User: The target is a ricin B lectin domain-containing protein, with the sequence MLKKIAAMGAAGVLCWGLNTAPASAAATMEYVHIESVADVGECLDYRSDWGPYTTTCNEGAYQTWLMSPYAETETELRQNAGARLCLVARNGVPVMRDCIAGDQAALWTLHDGGGAGWQLVNKATKTCLVAGSDDHHRVGMNTCSTGGSRSWILYT
The starting minibinder is MSDPNSYEFDKADSLEEQAAKVREAMKSMNPEEREKLKALFRRFLELVADGSPPYGPDGKLRITL

The predicted pose of the binder on its target:
Amino acid sequence: MLKKIAAMGAAGVLCWGLNTAPASAAATMEYVHIESVADVGECLDYRSDWGPYTTTCNEGAYQTWLMSPYAETETELRQNAGARLCLVARNGVPVMRDCIAGDQAALWTLHDGGGAGWQLVNKATKTCLVAGSDDHHRVGMNTCSTGGSRSWILYT
Amino acid sequence: MSDPNSYEFDKADSLEEQAAKVREAMKSMNPEEREKLKALFRRFLELVADGSPPYGPDGKLRITL
């Protein structure tokens, strides 16, 4: 309720970009695990040699992501371990990179899939995070269709 | 005796609760059984996406591969 009111209030302000940058940096971030619907029981993780991928959910720090409470508007997805990198879409591929303020490729919008989980829509590309089908289950980017590979469960 | 080709979903469970139960069930499964349960879950979500999972009057839906 408050967040919708704040977004509506921001609609009356012409400086849209200025209102988004500091909104949740100091606010209570949500700590979530991001589970693949296509491969239930596997959660988003990161290895430097493979990049972002899914593997057995362990609820550990490498599978814990910091997310804004305003994620339906926009959020970073910052890993809560190691170098605390952000999920970023680069050259059509999800990668882990430094979290840079203003980088639209590091910003995501949670789109409600109508009870079939969330879609994670990248703000720069307007495409969705998809579960990987290769032997390492490395995640990819593709159109935001209704297929199960675009669907994610966020849980605490 | 597990039936790896079948799984029962409860209307009372949210999607998050369904997934949590599946994660727990997978702890006692071999890799082949886990892959079948993933396939059952994908089929369940196709029914959810179509808007009318066919739960019985007891609130249960059993899906068989």
All structures here are predictions, and whether a change strengthens, weakens or maintains binding is computed rather than measured.

What does the binder substitution R23Y do?

Model: Computed binding goes down sharply. R23, on helix 1, forms a salt bridge with the target's E35 and rests against its G41, C57 and Y155. With tyrosine, the binder cannot be placed reliably on the target. A neutral ring cannot replace the charge pairing, which may be part of the reason.

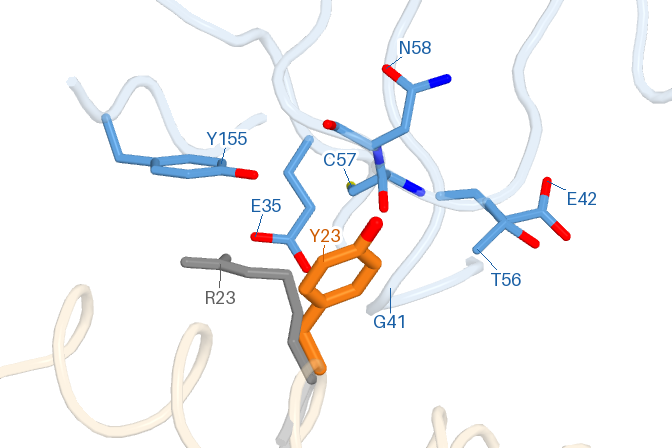
R23Y overlaid on the earlier design's pose near target E35, G41, C57 and Y155, with the old side chain gray, the new one orange and target residues blue. In every panel, a dashed line is a polar contact in that particular model; the discussion ignores those that don't recur across predictions.

User: What about E16H, also on helix 1?

Model: It ranks far worse than the starting design. Histidine lies against the target's I153 and Y155 just as glutamate does, so the contacts don't explain the drop.

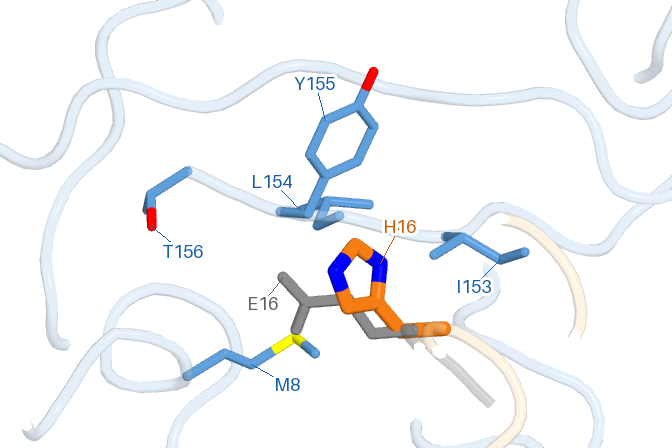
E16H beside target I153, L154 and Y155.

User: How does F41L on helix 2 fare?

Model: This substitution is expected to hurt badly. The binder's F41 makes a hydrophobic contact with the target's V40, while the leucine variant has no trustworthy bound arrangement. Leucine is also nonpolar, so the size or flat shape of the ring probably matters.

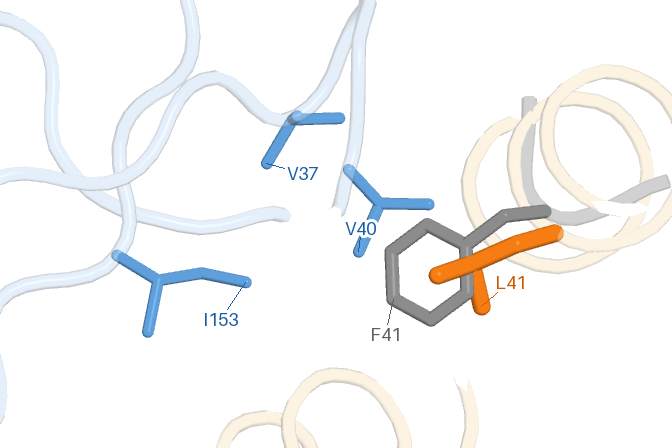
F41L superimposed on the earlier design's pose, with target V37, V40 and I153.

User: And F41Y?

Model: The modelled interface deteriorates severely. Tyrosine keeps the ring that meets the target's V40, yet the binder's position becomes uncertain. The added hydroxyl may be hard to accommodate in a nonpolar spot.

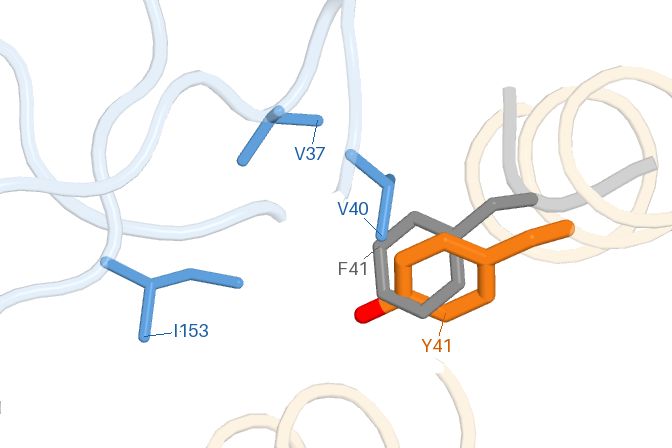
F41Y with target V37, V40 and I153.

User: The next step is R42K. What happens?

Model: It ranks worse. R42, on helix 2, leans on the target's A38 and hydrogen-bonds to its backbone, whereas lysine makes no lasting contact with the target. Both are positive, so the difference likely lies in arginine's longer reach and its broad, hydrogen-bonding guanidinium group.

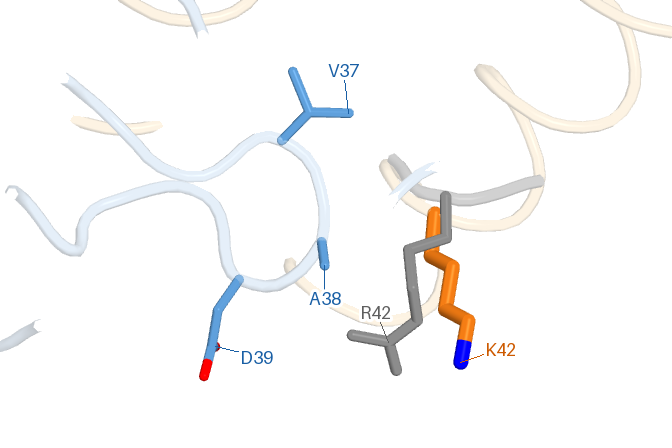
R42K next to target V37, A38 and D39.

User: What comes of R23I?

Model: Computed binding falls a long way, and the prediction gives no dependable placement for the binder. Isoleucine is short, branched and uncharged. It cannot form arginine's salt bridge with the target's E35, and probably cannot span the surface that includes C57 and Y155.

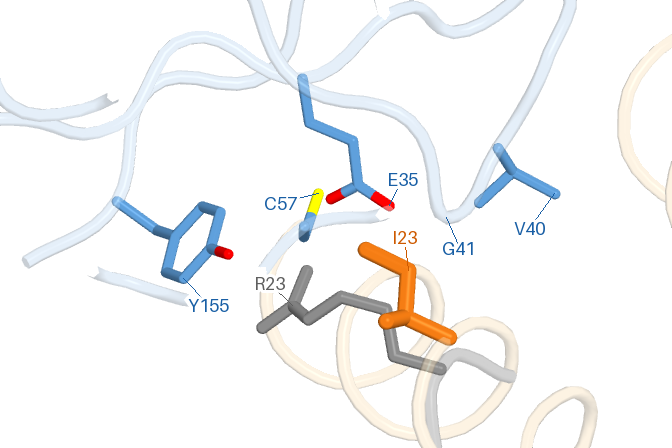
R23I laid over the earlier design's pose, near target E35, G41, C57 and Y155.

User: How about L15F on helix 1?

Model: The modelled interface improves, and this becomes the running best. Leucine touches the target's A116 and I153. Phenylalanine keeps both and also reaches V37, so the larger ring seems to cover this hydrophobic patch more fully. Elsewhere, the binder's E16 loses contact with the target's Y155, and the binder's E35 no longer sits close to the like-charged target D39.

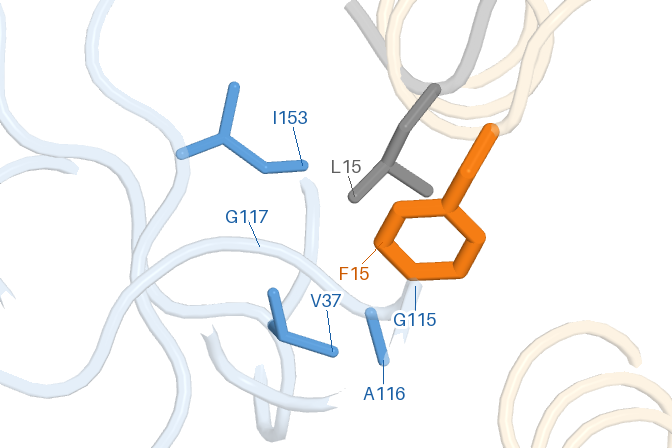
L15F among target V37, A116, G117 and I153.

User: With F15 in place, what does M26L do?

Model: It ranks far below the running best. Either side chain at this helix 1 position touches the target's V40, so the contacts offer no explanation. Methionine's flexible, unbranched chain may simply fit better.

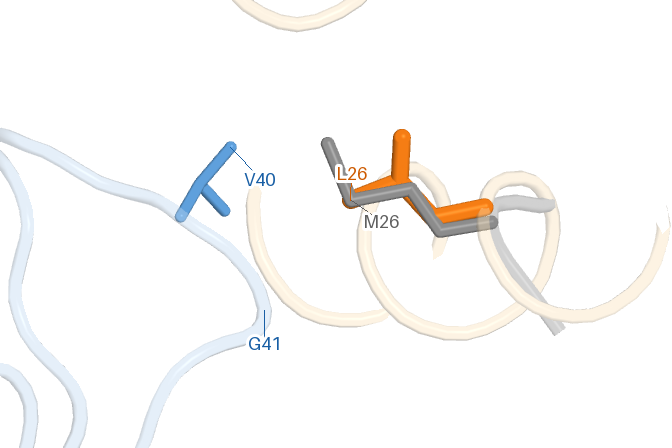
M26L near target V40 and G41.

User: And N30S?

Model: Computed binding is essentially unchanged, so N30 stays. It sits in a binder loop, and neither asparagine nor serine engages the target consistently, which fits the neutral result.

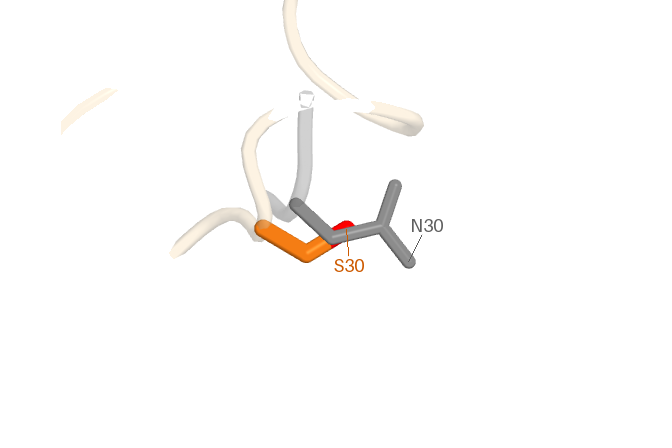
N30S, with no target residue close enough to show.

User: What is the effect of R23K?

Model: It is expected to hurt greatly. Lysine keeps the positive charge, yet the prediction cannot settle on how the binder sits. Taken with tyrosine and isoleucine, this suggests that charge alone is not enough. Arginine's length and flat tip may be what let it pair with the target's E35 while resting against G41, C57 and Y155.

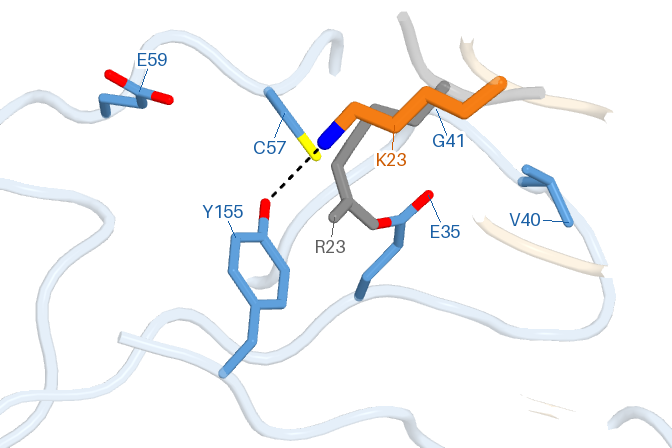
R23K near target E35, G41, C57 and Y155.

User: How does L45A on helix 2 turn out?

Model: Computed binding goes up, making the design with L15F/L45A the running best. Leucine presses against the target's V37, while alanine only grazes V37 and A116. The gains appear on helix 1, where the binder's F15 now reaches the target's G117, and E16 and A19 lie against the target's I153. Removing bulk plausibly lets neighbouring residues settle closer to the target.

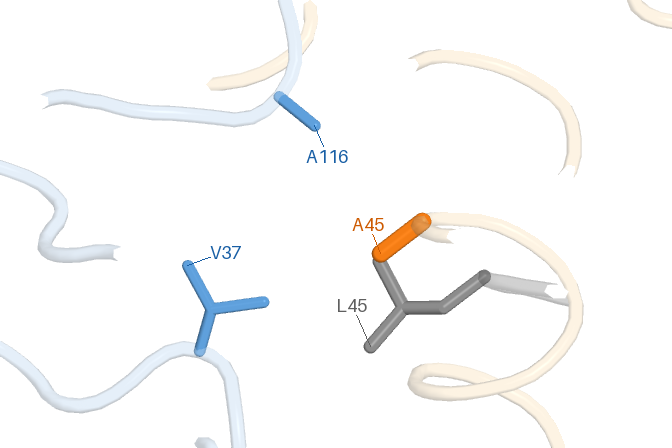
L45A beside target V37 and A116.

User: What about A39E on the same helix?

Model: It ranks about level with the running best and is not carried forward. Neither alanine nor glutamate at this binder position stays in touch with the target, so the added charge appears to matter little.

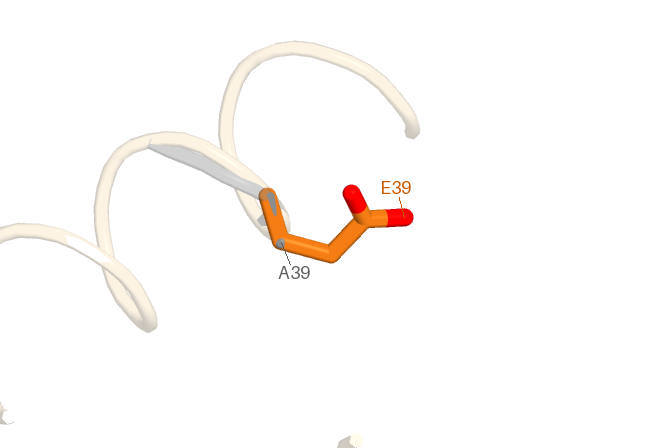
A39E, with no target residue near enough to be drawn.

User: What does F41Y do now that F15 and A45 are present?

Model: It ranks worse than the running best, though by a smaller margin than in its earlier step. The binder's F41 now nestles against the target's V37, V40 and I153, and tyrosine keeps those contacts, so they don't account for the loss. A polar hydroxyl among these hydrophobic side chains remains a plausible cost.

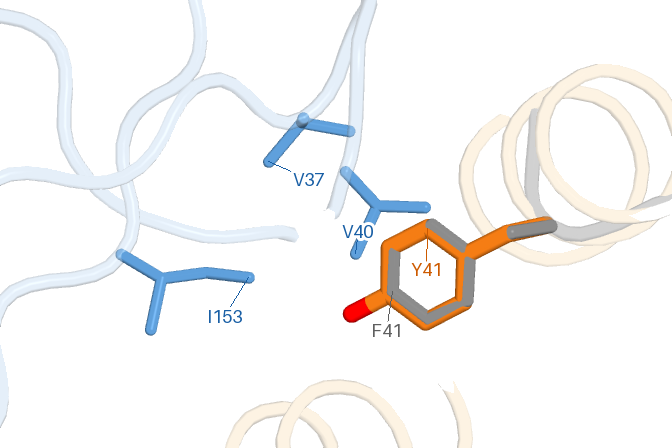
F41Y in the L15F/L45A design, with target V37, V40 and I153.

User: And G56K, in a binder loop?

Model: The modelled interface deteriorates drastically, leaving no credible bound position. G56 has no regular contact with the target, so no lost interaction explains this. Glycine allows backbone angles that other residues disfavor, and the loop may depend on that for its shape.

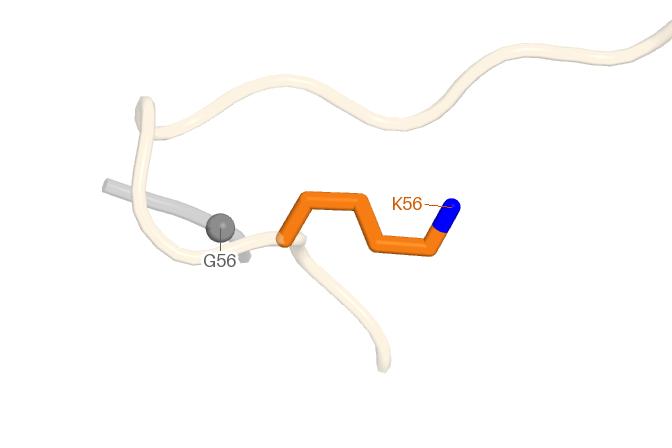
G56K mapped onto the earlier design's pose, with no target residue close enough to show.

User: Where does F41E land?

Model: Computed binding drops steeply, and the binder's placement becomes unreliable. Glutamate puts a negative charge where phenylalanine meets the target's V37, V40 and I153. Shielding that charge from water is likely costly, and the target's acidic D39 is close by as well.

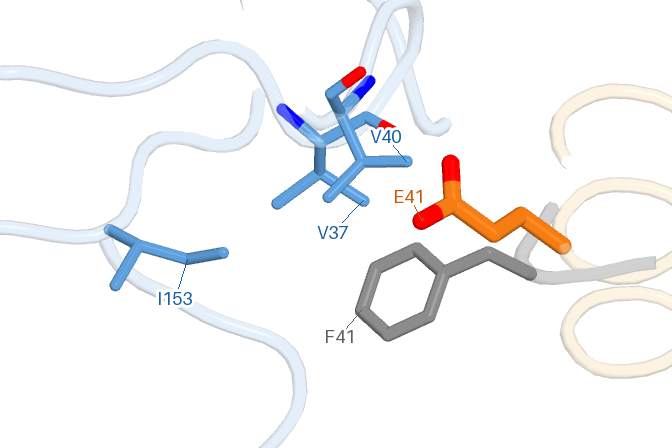
F41E overlaid on the earlier design's pose, with target V37, V40 and I153.

User: What happens with F41H?

Model: It ranks much worse than the running best. Histidine holds on to the target's V40 but loses V37 and I153. The binder's A19 also parts from the target's I153, and R23 from C57. A smaller, more polar ring apparently fills the site poorly, with effects that spread to helix 1.

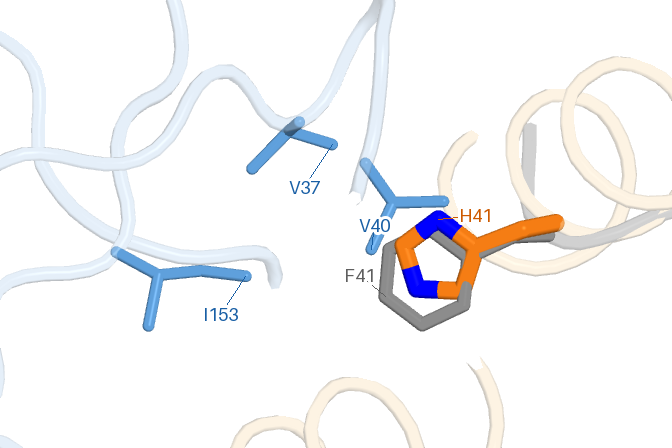
F41H with target V37, V40 and I153.

User: Which design is best overall?

Model: The one carrying L15F/L45A. It ranks far better than the start, and its interface is predicted with confidence. Its sequence is MSDPNSYEFDKADSFEEQAAKVREAMKSMNPEEREKLKALFRRFAELVADGSPPYGPDGKLRITL

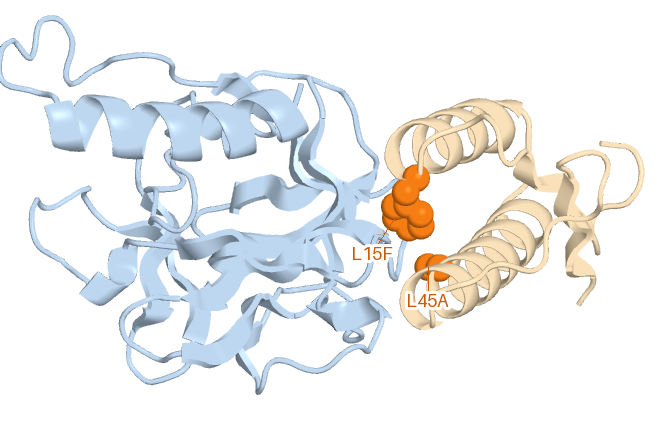
The whole final complex, with the target pale blue, the binder pale orange and the side chains that differ from the start as orange spheres.

User: What does this target want from a binder?

Model: The predictions favor close nonpolar coverage of the target's V37, V40, A116 and I153. Phenylalanine suits binder positions 15 and 41, and at 41 leucine, tyrosine, histidine and glutamate all rank worse. Position 45 does better with a small alanine than with leucine, and position 26, against the target's V40, prefers methionine to leucine. The binder's A19, V22 and V48 add contacts with the target's I153, V40 and G115 to A116 respectively, though these positions are untested.

Around that patch, the predictions favor positive side chains facing the target's acidic residues. The binder's R23 pairs with the target's E35, and R42 hydrogen-bonds to the backbone of the target's A38 and, in the final design, pairs with D39. The binder's K38, also untested, forms salt bridges with the target's D39 and E42.

Binder positions 30 and 39 tolerate the substitutions tried. The changes expected to hurt, and so to avoid, include replacing either arginine even with lysine, putting polarity or charge at 41, and swapping E16 for histidine or G56 for lysine.